Side-chain replacements in a nanobody against a DUF1832 protein

The surface this nanobody covers is mostly helical, with a few loop residues alongside, and it mixes nonpolar side chains with polar and charged ones. It belongs to the target, a DUF1832 domain-containing protein from Bacillales. All structures and binding effects described here are inferred by computation, not observed in experiments.

The target sequence: MGNIKFNISKEAKDIIDSLKVILDINDTPTIIKLALAKGIATMEPSDSMQKFNGSGNWLVPENIIKDRDYLLFKHLIINDLNKVISDKDINEYFAFYIEKGARALQEIIEQKTSFDDLRILLLS

The starting nanobody, a VHH of 116 residues: EVQLVESGGGLVQPGRSLTLSCAASGFSVREFIVGWYRQAPGKQRELVAAIIYSTLFYADSVKGRFTISRDNAKNSIYLQMNSLRPEDTALYYCAAGRIGTRASYWGQGTQVTVSS

Predicted starting complex, target first:
């Protein structure tokens, strides 16, 4: 059980690649899930899924978000939005919140001056 | 109230093993990103190992020697450290970050010293 392929913007992909280096975490799936978690943490109750219209894209492989993580993230999104979201539709929400989270993490990193601050933020 | 309490640190000879434990109270470890950080004298704190959702992560310097685990029934996190080296000498911290929020918690640390 896991995500199907879905697109994110080239900008989000570039942020994810830079986060791997900055955070010293050489594992793309982990950075994607951190971005997703950060995006969900910033979700407002009035948020609604909107189709992402960014230029260019990168195709997130299937099964990056799988098994327990898939159920966890789907559950978090469904509960925060208080609506039923099918397995067909959930991947568009994954893309939306990964976009939000990557940009939020990039903004935090741009404001910091040391790697210790950056690595500690993984758990914030 | 939320607490993380580390134990199991000590003085050991190179090549030996230690197990660090982190007992959590006031929250369930299954709903958190959990990990171990260390800080050596005069150096910056670094991530050693983490359980990030269902993914295990290890710093390159400890891969193959350290194993992180979680026991949800005991609400505890462990770090098995094998083949210890003098460069593993550090204060080791247990840390937990709540999924989907900004809440994070840190223990006070347990000292590991690897010396002849």

Numbering runs sequentially along each chain and follows no antibody scheme. Each mutant is made from, and compared with, the parent sequence, meaning the best design up to that point.

Should the F57K mutant be considered a downgrade from the parent sequence? Yes, it is a predicted downgrade. The replacement trades an aromatic ring in the binder's CDR2 for a flexible, positively charged side chain. Neither version can be placed reliably on the target, so no contact explains the difference. F57 stays.

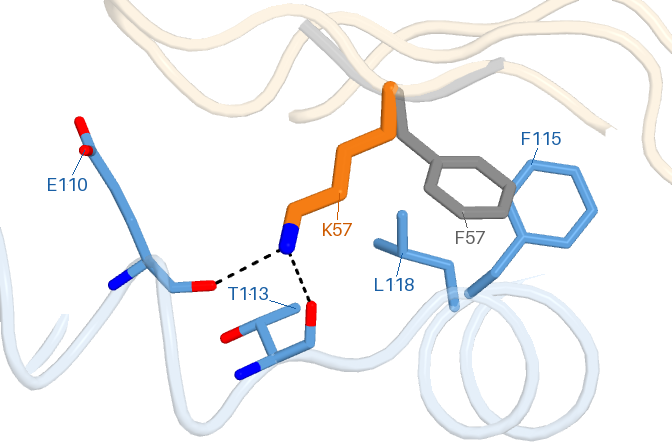
F57K near target E110, T113, F115 and L118, with the old binder laid onto the new pose, the old side chain in gray, the new one in orange and target residues in blue. Here and below, any dashes link polar atoms that lie close in one sampled model; the text follows the consensus of the predictions, so the two can differ.

Does R102D+S104D disrupt the binder's association with the target? Yes, association is predicted to suffer. The pair removes a positive charge from CDR3 and adds two negative ones. The binding arrangement is uncertain before and after, and neither replacement can be blamed individually. Both are dropped.

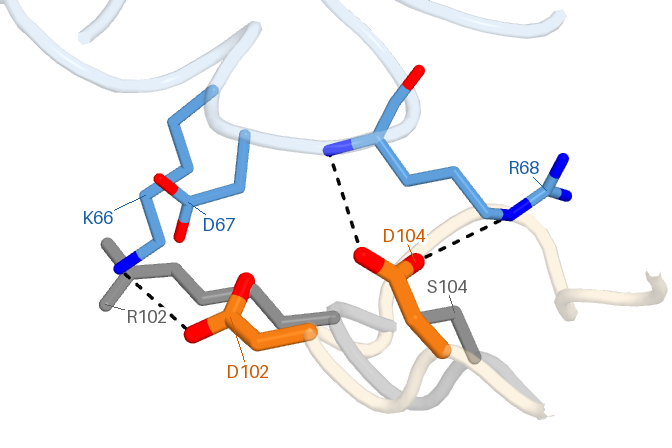
R102D+S104D near target K66, D67 and R68, with the old binder laid onto the new pose.

Is the S54V mutant predicted to strengthen or weaken binding? It is predicted to weaken it. A small hydroxyl-bearing residue in CDR2 becomes branched and nonpolar, but there is again no dependable model of the complex to say why that matters. The starting design remains the parent sequence.

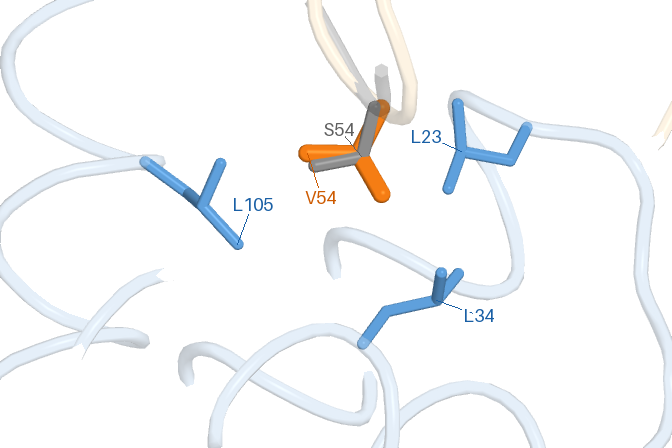
S54V near target L23, L34 and L105, with the old binder laid onto the new pose.

Does V29T+G100W hurt binding? No, it helps in the prediction, and the binder now settles into a definite position. The new W100 in CDR3 lies against target L72 and L76, helical leucines that suit a broad, largely nonpolar ring. T29 in CDR1 makes no consistent contact with the target, though it could influence the shape of its own loop. Because the replacements arrive together, the visible contact is not enough to credit the tryptophan. Both are carried forward.

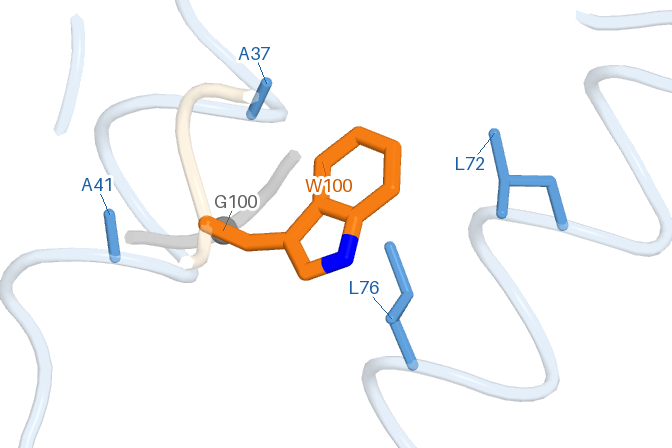
G100W with target A37, A41, L72 and L76.

Does T101S favour or disfavour binding? It strongly disfavours predicted binding. T101 in CDR3 has no lasting contact with the target, yet losing its methyl group leaves the binder's placement uncertain. The contacts do not explain this, although the branched threonine may help hold the loop in shape. T101 is retained.

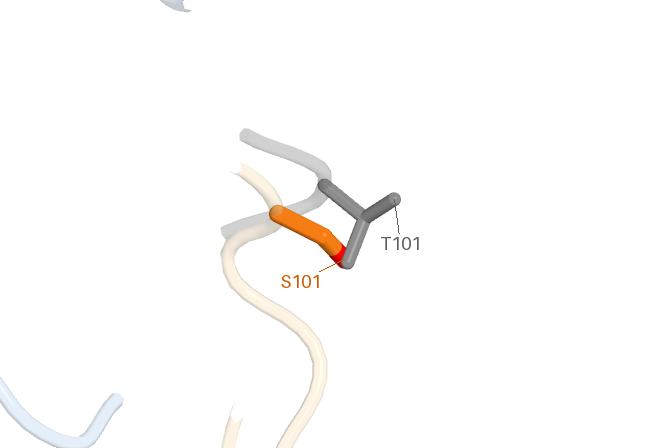
T101S, with no target residue near enough to be drawn.

How would binding shift if the binder took on F57I? It is expected to weaken. In the parent sequence, F57 of CDR2 rests against the target loop residues D24 and I25, while the mutant has no reliable fit. Isoleucine is still hydrophobic, so this result, together with the earlier lysine, suggests that the reach or flat face of the ring matters. F57 stays.

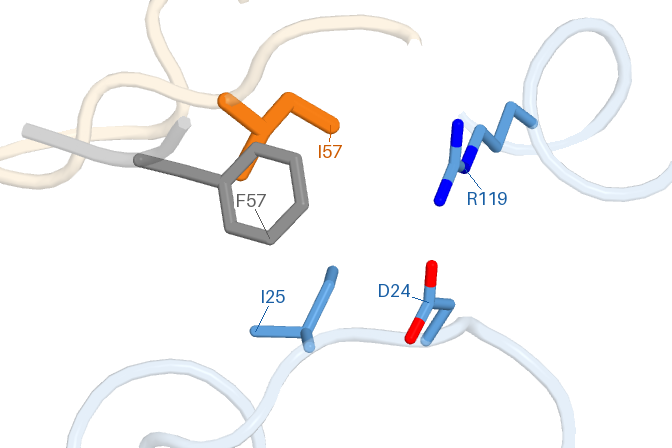
F57I with target D24, I25 and R119.

Is the S104D mutant a step down from the parent sequence? Yes, a large one by prediction. S104 in CDR3 only grazes target L123, and with aspartate the complex is no longer well defined. A plausible reason is that a carboxylate is costly to draw out of water beside a leucine, which offers it no polar partner. The serine is kept.

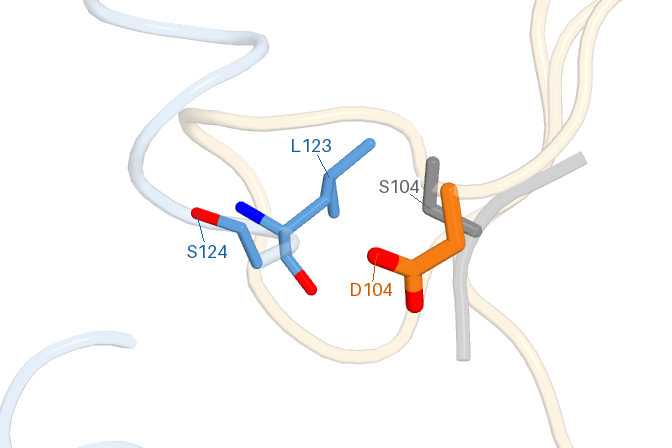
S104D with target L123 and S124, the mutant laid onto the earlier design's pose.

Does Y53F disrupt association with the target? No, it is predicted to promote association. Y53 in CDR2 sits against target K33, L72 and F73, and F53 keeps K33 and F73 while exchanging L72 for L34. Removing the hydroxyl probably suits this nonpolar setting, to which the carbon stretch of the lysine can also contribute.

The neighbours adjust as well. Binder T55 gains a hydrogen bond to target D27, and binder W100 reaches target I40, while binder S54 loses its side-chain and backbone hydrogen bonds to target D69. This mutant becomes the parent sequence.

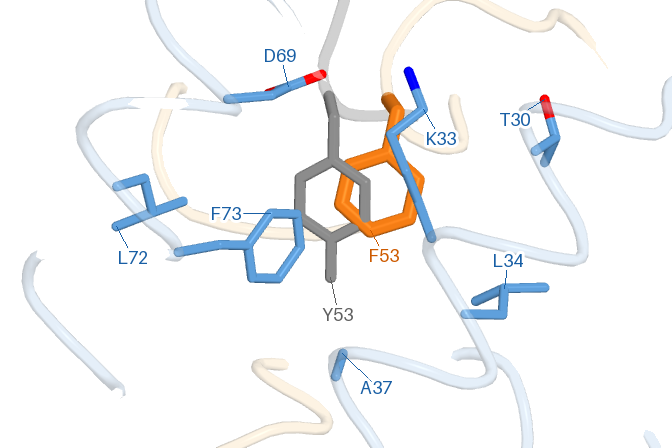
Y53F with target K33, L34, D69, L72 and F73.

Is T55V predicted to strengthen or weaken binding? It is predicted to weaken it greatly. T55 in CDR2 hydrogen-bonds to target D27 and T30 and also fits snugly against T30. Valine has almost the same shape but a methyl in place of the hydroxyl, and the mutant finds no convincing position. Such a close comparison points to the hydrogen bonding as the likely value of threonine here, and T55 stays.

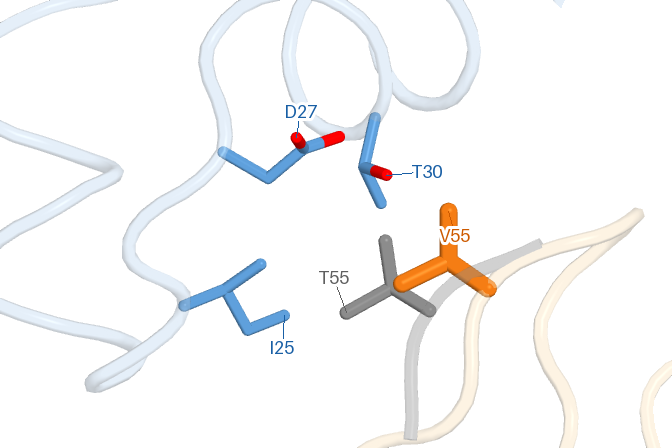
T55V with target I25, D27 and T30.

Does W100I hurt binding? Yes, it hurts predicted binding badly. The ring of W100 in CDR3 spreads across target A37, I40, L72 and L76, whereas the isoleucine mutant cannot be placed with confidence. Being hydrophobic is evidently not enough at this position. Isoleucine branches right next to the backbone, which may force an unsuitable shape on the loop. The replacement is not kept.

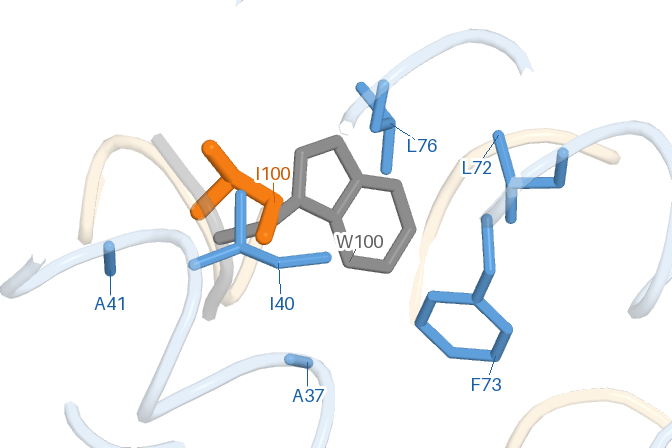
W100I with target A37, I40, A41, L72, F73 and L76.

Does I99T+A103P favour or disfavour binding? It is computed to disfavour it heavily. In the parent's CDR3, I99 leans on target A37 and K38, and A103 lightly brushes target L123 and S124. The mutant has no settled arrangement on the target. Threonine makes a packing residue smaller and more polar, and proline restricts the backbone, so either or both could be responsible. Neither is carried forward.

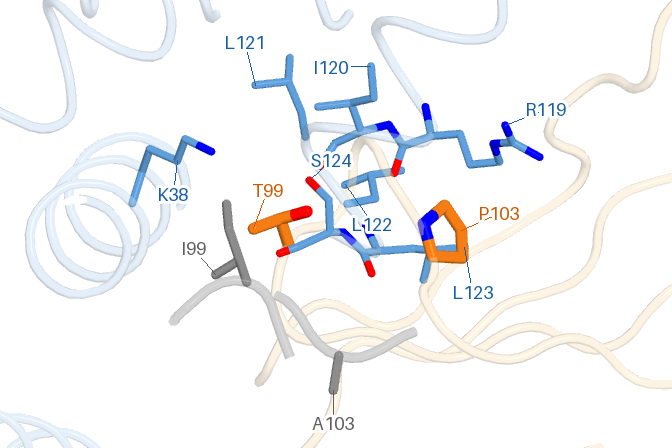
I99T+A103P with target K38 and R119 through S124, the mutant laid onto the earlier design's pose.

How would binding shift with F53L? It is expected to weaken sharply. F53 in CDR2 nestles among target K33, L34 and F73, and with leucine the binder's position becomes doubtful. Both tyrosine and phenylalanine meet target F73 from here, which suggests that this spot calls for an aromatic ring that the shorter leucine cannot imitate. F53 remains.

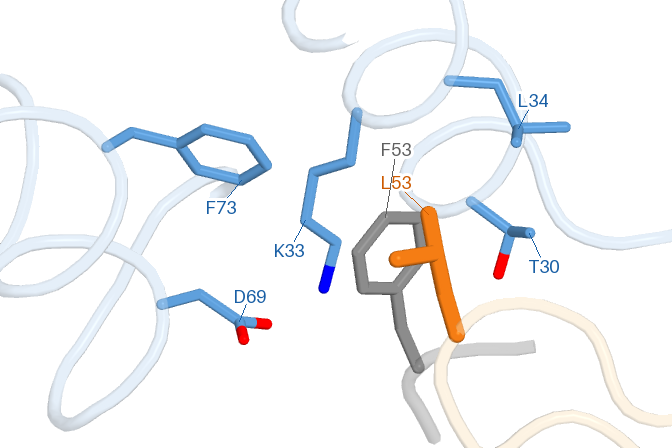
F53L with target T30, K33, L34, D69 and F73.

Should S54R+T55V count as a downgrade from the parent sequence? Yes, a severe predicted downgrade. In CDR2, S54 has only a glancing contact with target K33, while T55 supplies the hydrogen bonds to target D27 and T30. The mutant gives no trustworthy complex. Arginine might be repelled by the lysine, but T55V alone already causes a large drop, so the effect of S54R is unknown. Both are discarded.

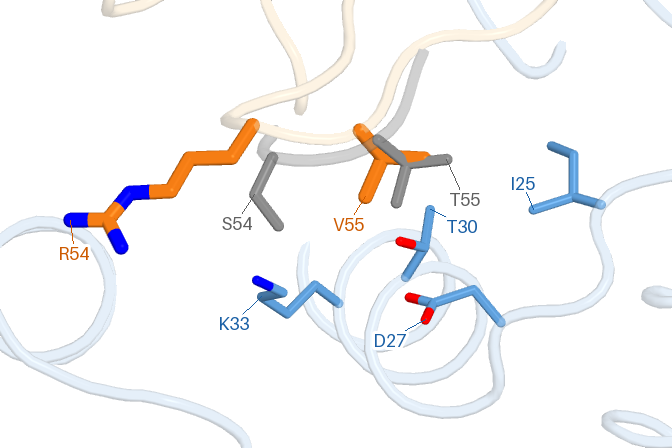
S54R+T55V with target I25, D27, T30 and K33, the mutant laid onto the earlier design's pose.

Does I99S disrupt association with the target? Yes, modelled association is badly disrupted. I99 in CDR3 presses against target A37 and K38, and the serine mutant has no clear way of docking. The loss of nonpolar bulk is the likely cause, which also fits the earlier double mutant with threonine here. I99 is retained.

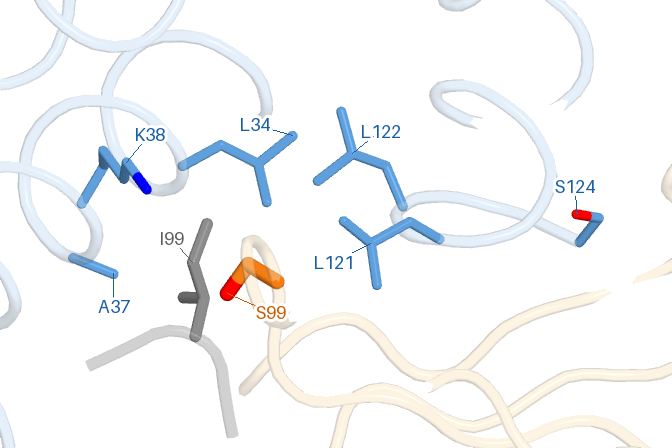
I99S with target L34, A37, K38, L121, L122 and S124.

Is the I33A mutant predicted to bind more strongly or more weakly? It is predicted to bind much more weakly. I33 in CDR1 only skims target L34 and L123. A33 does lie against L123, but the whole binder shifts. Binder I52 loses its packing with target T30 and L34, and the backbone of binder R30 loses a hydrogen bond to target R68. Binder W100 picks up contacts with target L34 and K38, including a hydrogen bond to the L34 backbone, but these apparently do not compensate. The bulk of I33 may help set how the binder sits, and it stays.

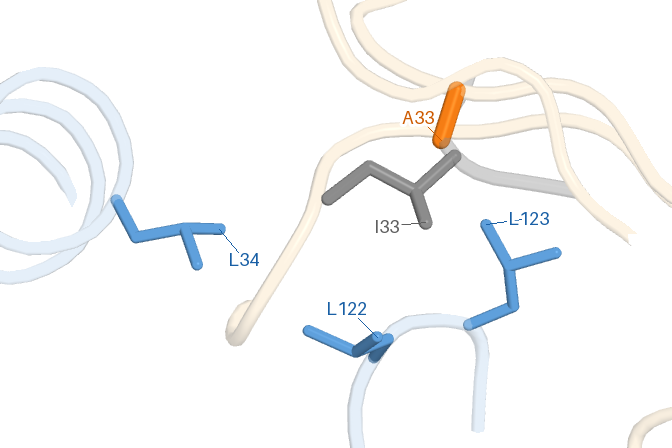
I33A with target L34, L122 and L123.

Does W100G hurt binding? No, it is predicted to help. Where W100 covers target A37, I40, L72 and L76, glycine makes only faint contact with those residues and A41. Its CDR3 neighbour I99, however, leaves target A37 and comes to rest on L72 and F73. The gain comes despite the loss of hydrogen bonds from the binder's R30 backbone to target R68 and from binder T55 to target D27. Glycine may give the loop the room and flexibility to seat I99 there, which neither tryptophan nor isoleucine at position 100 would offer. The replacement is kept, restoring the starting residue.

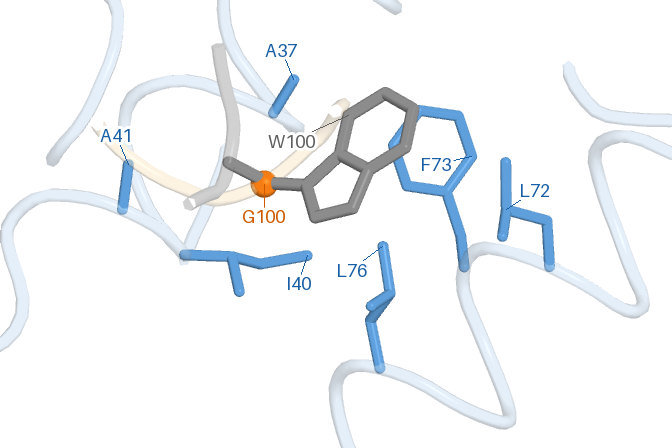
W100G with target A37, I40, A41, L72, F73 and L76.

This mutant is the best design overall: EVQLVESGGGLVQPGRSLTLSCAASGFSTREFIVGWYRQAPGKQRELVAAIIFSTLFYADSVKGRFTISRDNAKNSIYLQMNSLRPEDTALYYCAAGRIGTRASYWGQGTQVTVSS

It differs from the start only by V29T+Y53F, yet its predicted binding is far better, with moderate confidence in the modelled interface. Y53F is supported by a single-replacement comparison. V29T is never tested alone, so its contribution remains uncertain.

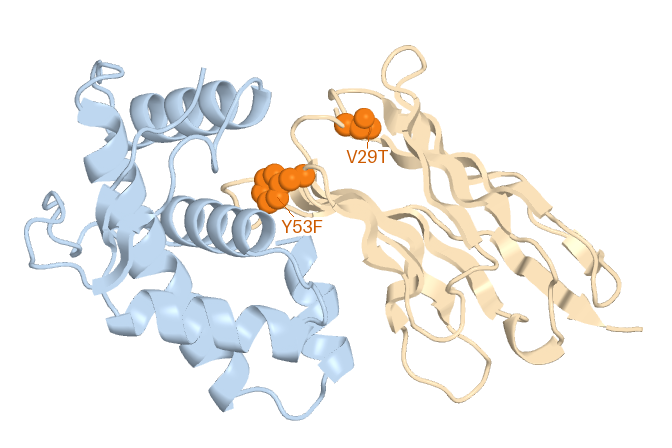
The whole final complex, with the target in pale blue, the binder in pale orange and the side chains that differ from the start as orange spheres.

What, then, does this target want from a binder? The predictions favour close nonpolar packing on its helices. Binder F53 provides an aromatic ring without a hydroxyl against target K33, L34 and F73, binder I99 provides aliphatic bulk against L72 and F73, and binder I52 covers T30 and L34. Beside them, the predictions favour threonine at binder position 55 for its hydrogen bond to target T30, and phenylalanine at 57 against target D24 and R119.

A second patch lies near the target's C terminus, where binder I33, Y37, S104 and W106 gather around target L123. From the binder's framework, Y37 also meets target I120 and hydrogen-bonds to the backbone of R119, and L47 rests on R119, though no mutant tests these framework positions. Two close pairs of like charges are also untested: binder R30 with target R68, and binder D60 with target D24.

The predictions further favour keeping the binder's I33 and T101, probably for support, and they prefer glycine at 100 to tryptophan and especially to isoleucine. They argue against losing the ring at 53 or 57, removing the hydroxyl at 55, making 99 small and polar, or putting a negative charge at 104 beside target L123.